# A nanobody against a RelE/ParE family toxin

The target is a type II toxin-antitoxin system RelE/ParE family toxin from the Terrabacteria group: MDKTYNLDILPPAQAELEEIARVHMALSGVQSARRITDKIYDAMEQLMCFPLSGPPIRDDLLSAAGYRYILASKYLIIYRLLGDTIVIYHIAHGATDYPKLLKTSFFE

The starting binder is a nanobody (VHH): QLQLVESGGGLVQAGGSLRLSCTASGSTLMMGWFRQGPGKEREFVAVISRSGRVIYYVDSVKGRFTISRDNAKNTLYLQMNSLKSEDTAVYYCAAKVSYTNPFDYWGKGTRVTVSS

Modelled complex:
């Protein structure tokens, strides 16, 4: 067994990760920013080995469309497994109304 | 182009220990150890995340092998304890430098022989 899944971090999720790092840098310094980005990347790397380890999103439409999440600290990493690729749609604070965000952005 | 160089292989009696090292010529994302025994296909042994905090092992080595990394030295380690004859294999270091590609970079391997 020599396969891991690919990881595709979509532009909105890339921007969210950058903003999370900037906020942690501004409030708590470089060590905090490094720790949070490491936790987020560790979680995404876990999905590359175990793509179904994140539970389905708690919303019937999104779950039926295959959306799942995994946690890194207070942040949700919202993804789908599409073929052999983990697609990261959003990295959102746990208080965010992510079902609303996803339904306006990703139902086409 | 990333280069990976393994070292630390050798002949050891069953029950013994060896420590493998793999030095990368640059920064990497996930890294892992794979092995290929005589007449067998290459198999996964262990993988470690970029940060070193997320680690997975094949069941047959859990509790006996420990993977670790030192990012300041660009070096991956495999501590192998309680070695068994079935651990005899060529051990390969592997690395990812991009999330969109599989393990693209492989070392040439280091041979481990466990005598009974």
């Amino acid at each position: 067994m020599d396969k891991t899944y690919n990881l595709d971090i979509l532009p909105p999720a890339q921007a969210e990760l950058e903003e999370i790092a900037r906020v942690h840098m501004a409030l708590s310094g470089v060590q905090s920013a490094r720790r949070i980005t490491d936790k987020i990347y560790d979680a995404m790397e876990q999905l590359m080995c175990f793509p179904l380890s994140g539970p389905p999103i708690r919303d019937d439409l999104l779950s039926a469309a295959g959306y799942r999440y995994i946690l890194a600290s207070k942040y949700l990493i919202i993804y789908r497994l599409l073929g052999d690729t983990i697609v990261i749609y959003h990295i959102a604070h746990g208080a965010t109304d992510y079902p609303k965000l996803l339904k306006t952005s990703f139902f086409e | 182009q990333l280069q990976l160089v393994e070292s630390g292989g050798g002949l050891v009696q069953a029950g013994g220990s060896l420590r493998l090292s793999c030095t990368a010529s640059g920064s990497t994302l996930m890294m892992g150890w794979f092995r290929q025994g005589p007449g067998k296909e290459r198999e996964f042994v262990a993988v470690i995340s970029r940060s070193g905090r997320v680690i997975y092992y094949v069941d047959s080595v859990k509790g006996r092998f420990t993977i670790s990394r030192d990012n300041a030295k660009n070096t991956l380690y495999l501590q192998m304890n309680s070695l068994k004859s079935e651990d005899t294999a060529v051990y390969y270091c592997a690395a990812k430098v991009s999330y969109t590609n599989p393990f693209d970079y492989w070392g040439k391997g280091t041979r481990v022989t466990v005598s009974s």

The site on the target includes a helix bearing Asp38, Tyr41, Asp42, Glu45, Gln46, Met48 and Cys49, followed by Phe50. Beside it lies the target's N-terminal stretch, a loop that becomes a strand at Asn6 and Leu7. Residues are numbered sequentially along each chain, without an antibody numbering scheme.

Every structure and binding effect described here is computed rather than measured. Each trial makes one substitution in the current lead, initially the starting nanobody, and is judged against that lead.

## CDR3 beside the target's strand

Is N101R an upgrade, given that the binder's Asn101, in the CDR3 loop, only grazes the target's Asn6? No, the prediction is more of a sidegrade, and the substitution is not kept. Arginine also just brushes Asn6, while elsewhere the binder's Ser49 gains contact with the target's Glu45.

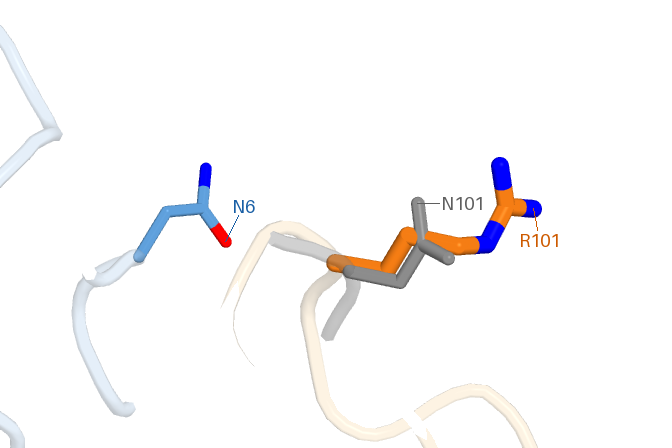
N101R near Asn6, with the old side chain in gray, the new one in orange and the target's residue in blue. Throughout, dashed lines are the polar contacts of just the one model drawn; the text goes by what most predictions agree on, which may be fewer bonds.

## CDR2 and the acidic side of the helix

The binder's Ser51 rests against the target's Asp38 and hydrogen-bonds to Asp42. With S51Y, would the binder hold on more firmly? No, it is predicted to hold far less firmly. The variant cannot be placed reliably, but a bulky ring probably does not fit where a small hydroxyl reaches Asp42.

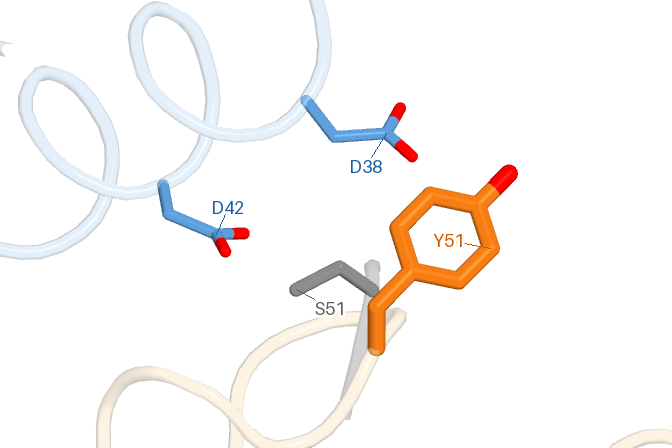
S51Y beside the target's Asp38 and Asp42.

Does R53K leave affinity intact, when the binder's Arg53 forms a salt bridge with the target's Asp38? No, predicted affinity drops, and no dependable pose emerges. Lysine keeps the positive charge, so the reach and hydrogen-bonding geometry of arginine's guanidinium group may matter too.

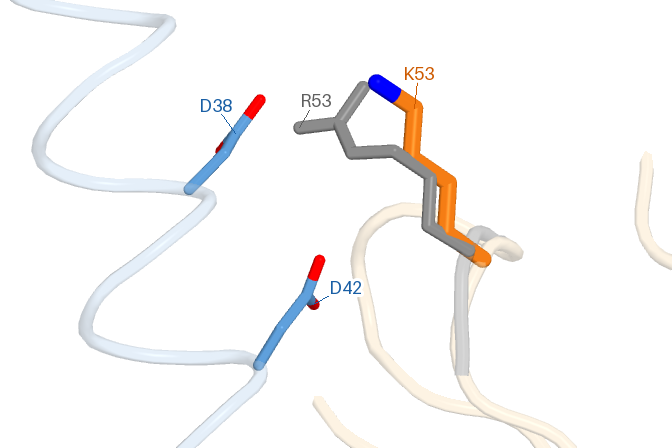
R53K with the target's Asp38 and Asp42.

Can R53E, replacing that same partner of Asp38, be regarded as beneficial? No, it is computed to be detrimental. The new contacts are uncertain, though glutamate cannot replace the salt bridge and would probably be repelled by the target's aspartates.

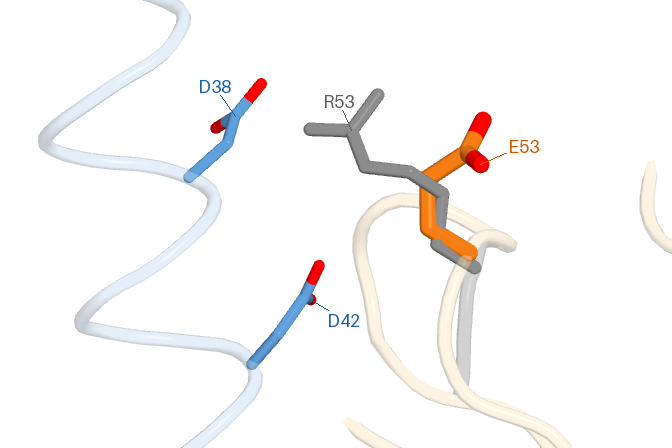
R53E with the target's Asp38 and Asp42.

## CDR3 between strand and helix

The binder's Tyr99 makes a backbone-to-backbone hydrogen bond with the target's Leu7, nestles against Leu7, Tyr41, Glu45 and Met48, and hydrogen-bonds to Glu45. Is Y99I an upgrade? No, it is a predicted downgrade, with no trustworthy pose. Isoleucine is hydrophobic, but presumably cannot stand in for a flat ring tipped with a hydroxyl.

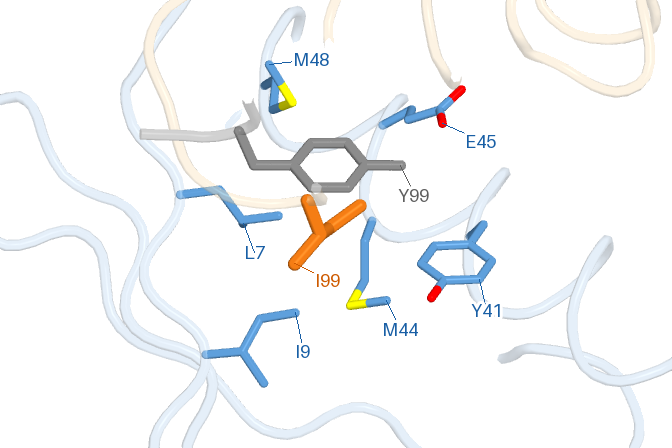
Y99I among the target's Leu7, Ile9, Tyr41, Met44, Glu45 and Met48.

The binder's Lys96 lies against the target's Met48. Would K96R give a firmer hold? Yes, the modelled hold is firmer, and this variant becomes the current lead. Arg96 keeps the Met48 contact and adds hydrogen bonds to the target's Thr4, Asn6 and the backbone of Tyr5. Guanidinium can donate to several partners at once, which likely outweighs the hydrogen bond lost between the binder's Ser49 and the target's Asp42.

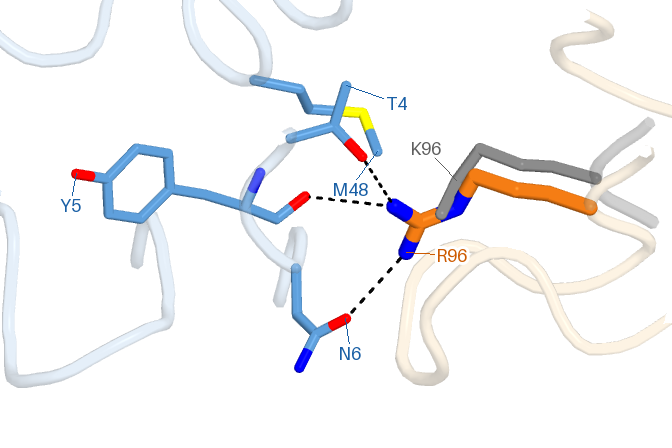
K96R with the target's Thr4, Tyr5, Asn6 and Met48.

## The middle of the helix

In the current lead, the binder's Val54 leans on the target's Asp42 and Gln46. Does V54N leave affinity intact? No, computed affinity falls. Asparagine hydrogen-bonds to the backbone of Asp42, but that apparently does not repay the loss of valine's packing.

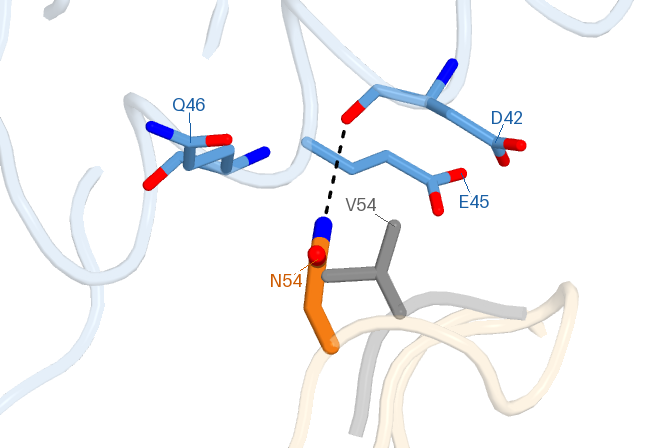
V54N beside the target's Asp42, Glu45 and Gln46.

Can R50K be considered beneficial, where the binder's Arg50 hydrogen-bonds through its backbone to the target's Glu45? No, it is predicted to be inconsequential, and arginine stays. Lysine finds no lasting partner, while the binder's Phe103 gains contact with the target's Thr4. Either the lost bond contributes little or the two changes offset each other.

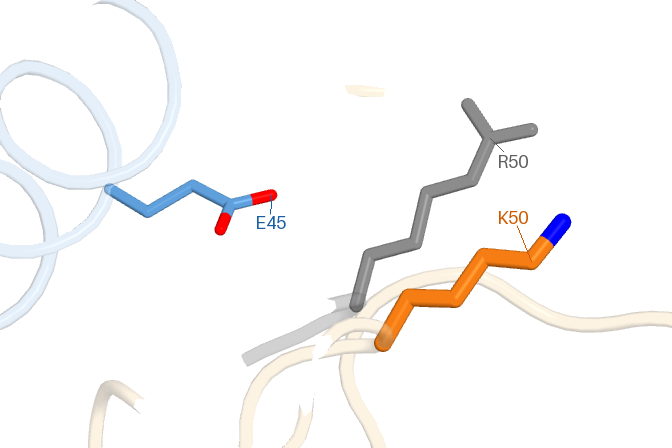
R50K near the target's Glu45.

Is Y99T an upgrade on the binder's tyrosine, which sits among the target's Leu7, Tyr41, Glu45 and Met48? No, the prediction is a large downgrade, and the variant's placement is unresolved. Threonine has a hydroxyl, but is probably too short to fill the space or reach Glu45.

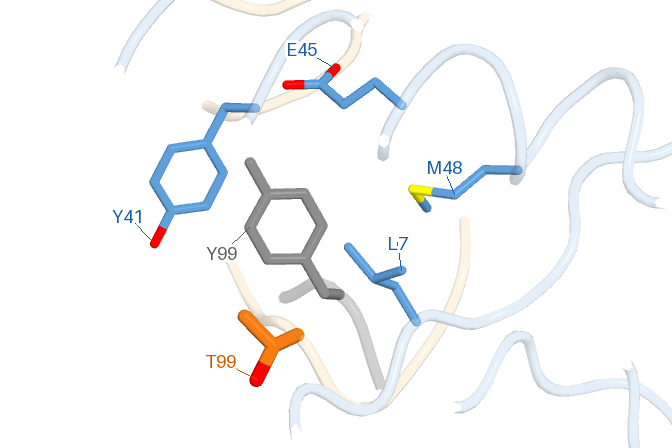
Y99T laid onto the earlier design's pose, with the target's Leu7, Tyr41, Glu45 and Met48.

## The edges of the site

The binder's Asn101 still only skims the target's Asn6. With Arg96 present, would N101R make the binder hold more firmly? Yes, more firmly in the prediction, and K96R/N101R becomes the current lead. Arg101 itself hardly meets Asn6, although the binder's Phe103 gains contact with the target's Thr4. That gain also accompanies the neutral R50K, so the contacts do not clearly explain the result.

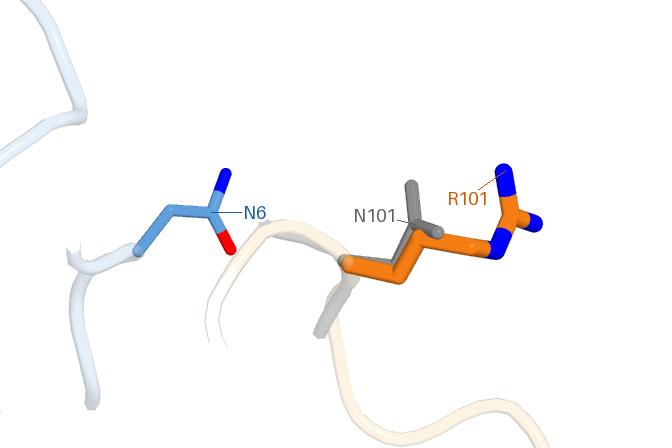
N101R beside the target's Asn6.

Does P102K leave affinity intact, given that the binder's Pro102 makes only glancing contact with the target's Asn6? Yes, predicted affinity is about the same, and proline stays. Lysine lies along the target's Asp2, Thr4, Tyr5 and Asn6, hydrogen-bonds to the Thr4 backbone and forms a salt bridge with Asp84. The binder's Met30 also gains contact with the target's Glu45, while Arg96 of the binder parts from Met48. That loss, or the loss of proline's rigidity, may cancel the gains.

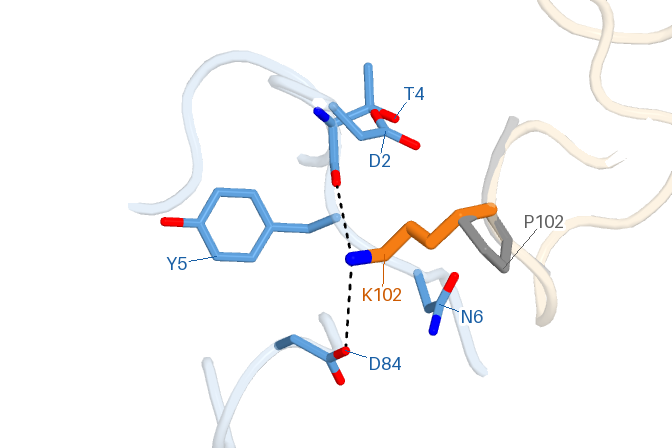
P102K with the target's Asp2, Thr4, Tyr5, Asn6 and Asp84.

The binder's Tyr56 sits against the target's Cys49 and Phe50. Is Y56F beneficial for engaging the target? No, it is inconsequential in the model and is not carried forward. Phenylalanine touches the same residues, suggesting that the ring does the work and the hydroxyl is dispensable.

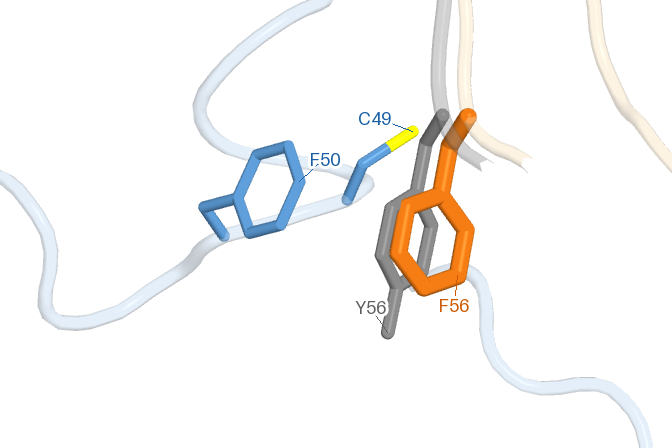
Y56F beside the target's Cys49 and Phe50.

## The loops over the helix and strand

Is Y99D an upgrade, where the binder's tyrosine touches the target's Leu7, Tyr41 and Met48 and bonds to Glu45? No, it is computed to be a severe downgrade, with no credible pose. Aspartate would remove the ring and put a negative charge near Glu45, both probably costly.

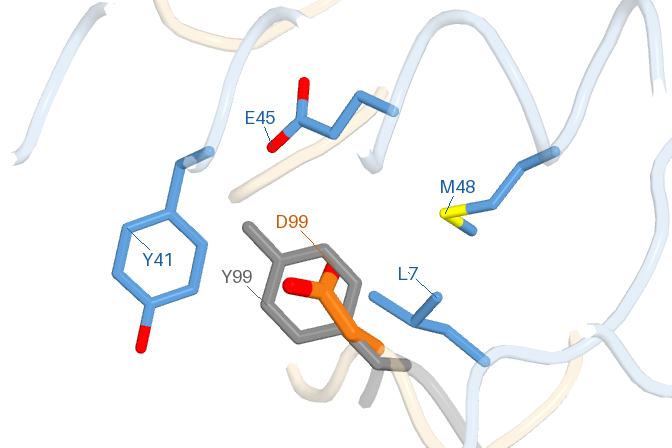
Y99D among the target's Leu7, Tyr41, Glu45 and Met48.

The binder's Val54 still contacts the target's Asp42 and Gln46. Would V54N tighten the hold now that Arg101 is in place? No, the predicted hold is again looser. Asparagine both touches Asp42 and bonds to its backbone, but misses Gln46 as before. The cost of stripping water from its amide may add to that loss.

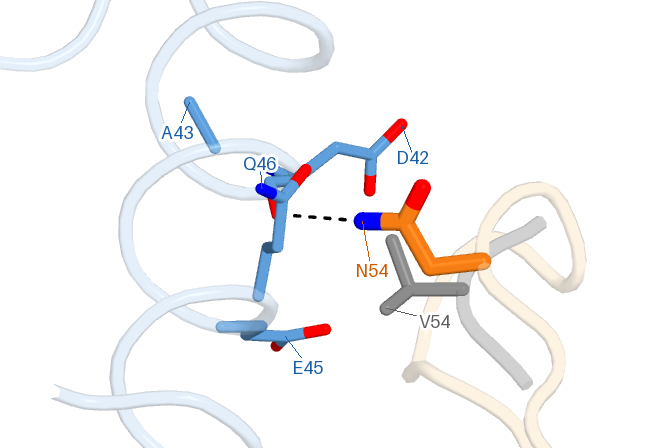
V54N with the target's Asp42, Ala43, Glu45 and Gln46.

The binder's Arg96 hydrogen-bonds to the target's Thr4, Asn6 and Tyr5 backbone, and rests on Met48. Does R96Y leave affinity intact? No, predicted affinity drops sharply. Tyrosine keeps the Thr4 bond and Met48 contact, but its hydroxyl seems unable to replace arginine's network. Elsewhere the binder's Met30 leaves the target's Thr4, its Arg53 loses a salt bridge to Asp42, and its Ser49 trades contact with Glu45 for a hydrogen bond to Asp42.

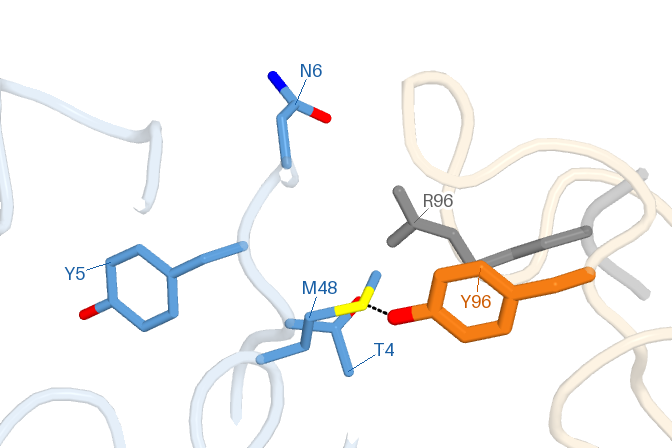
R96Y with the target's Thr4, Tyr5, Asn6 and Met48.

Can Y99K be regarded as beneficial, replacing the binder's ring amid the target's Leu7, Tyr41, Glu45 and Met48? No, it is predicted to be strongly detrimental, and its contacts cannot be established. Lysine could in principle pair with Glu45, but charge appears to be no substitute for tyrosine's shape.

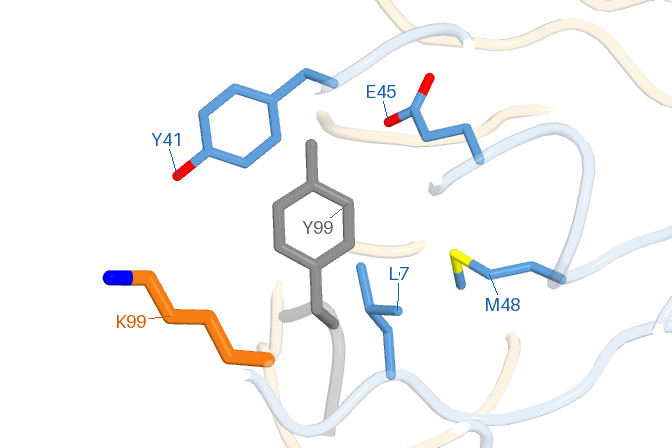
Y99K laid onto the earlier design's pose, with the target's Leu7, Tyr41, Glu45 and Met48.

Is S98D an upgrade, when the binder's Ser98 has no persistent contact with the target? Yes, it is a predicted upgrade and joins the current lead. Aspartate has no persistent partner either, so the contacts offer no explanation. An effect on the shape of CDR3 is one possibility.

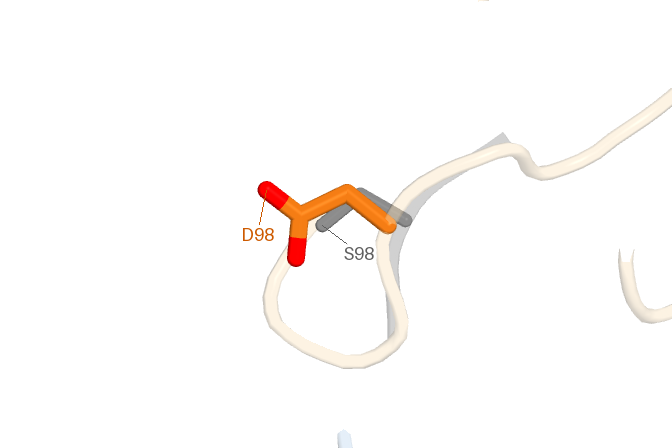
S98D, with no target residue close enough to be drawn.

## The interface as a whole

The best design overall carries K96R/S98D/N101R: QLQLVESGGGLVQAGGSLRLSCTASGSTLMMGWFRQGPGKEREFVAVISRSGRVIYYVDSVKGRFTISRDNAKNTLYLQMNSLKSEDTAVYYCAARVDYTRPFDYWGKGTRVTVSS

It is predicted to bind far better than the starting nanobody, with moderate confidence in the modelled interface.

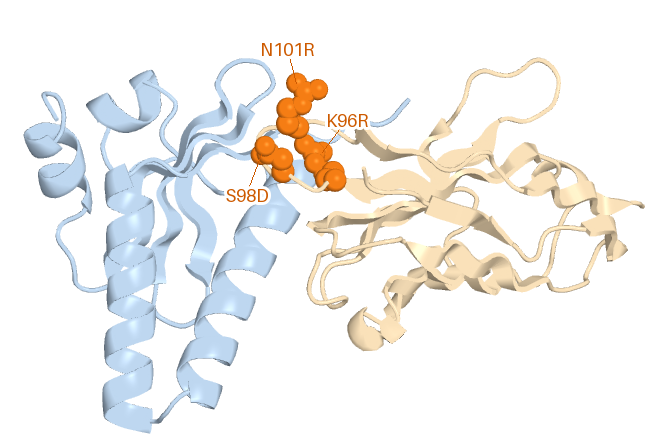
The final complex, with the target in pale blue, the binder in pale orange and the side chains that differ from the start as orange spheres.

In CDR3, the predictions favor tyrosine at binder position 99, spanning the target's strand and helix, and arginine at 96, bonding to its N-terminal stretch. In and around CDR2, they favor a small serine at 51 and arginine at 53 facing the target's Asp38 and Asp42, compact nonpolar valine at 54, and either tyrosine or phenylalanine at 56 against the target's Phe50. They also favor the binder's Asp98 and Arg101 for reasons the contacts leave open, with Arg101 helping only in the trial where Arg96 is present.

The predictions argue against aliphatic, small polar or charged replacements at 99, tyrosine at 51 or 96, lysine or glutamate at 53, and asparagine at 54. Extra contacts alone are a poor guide, as P102K shows. This target appears to reward the shape and bonding geometry of a side chain as well as its charge.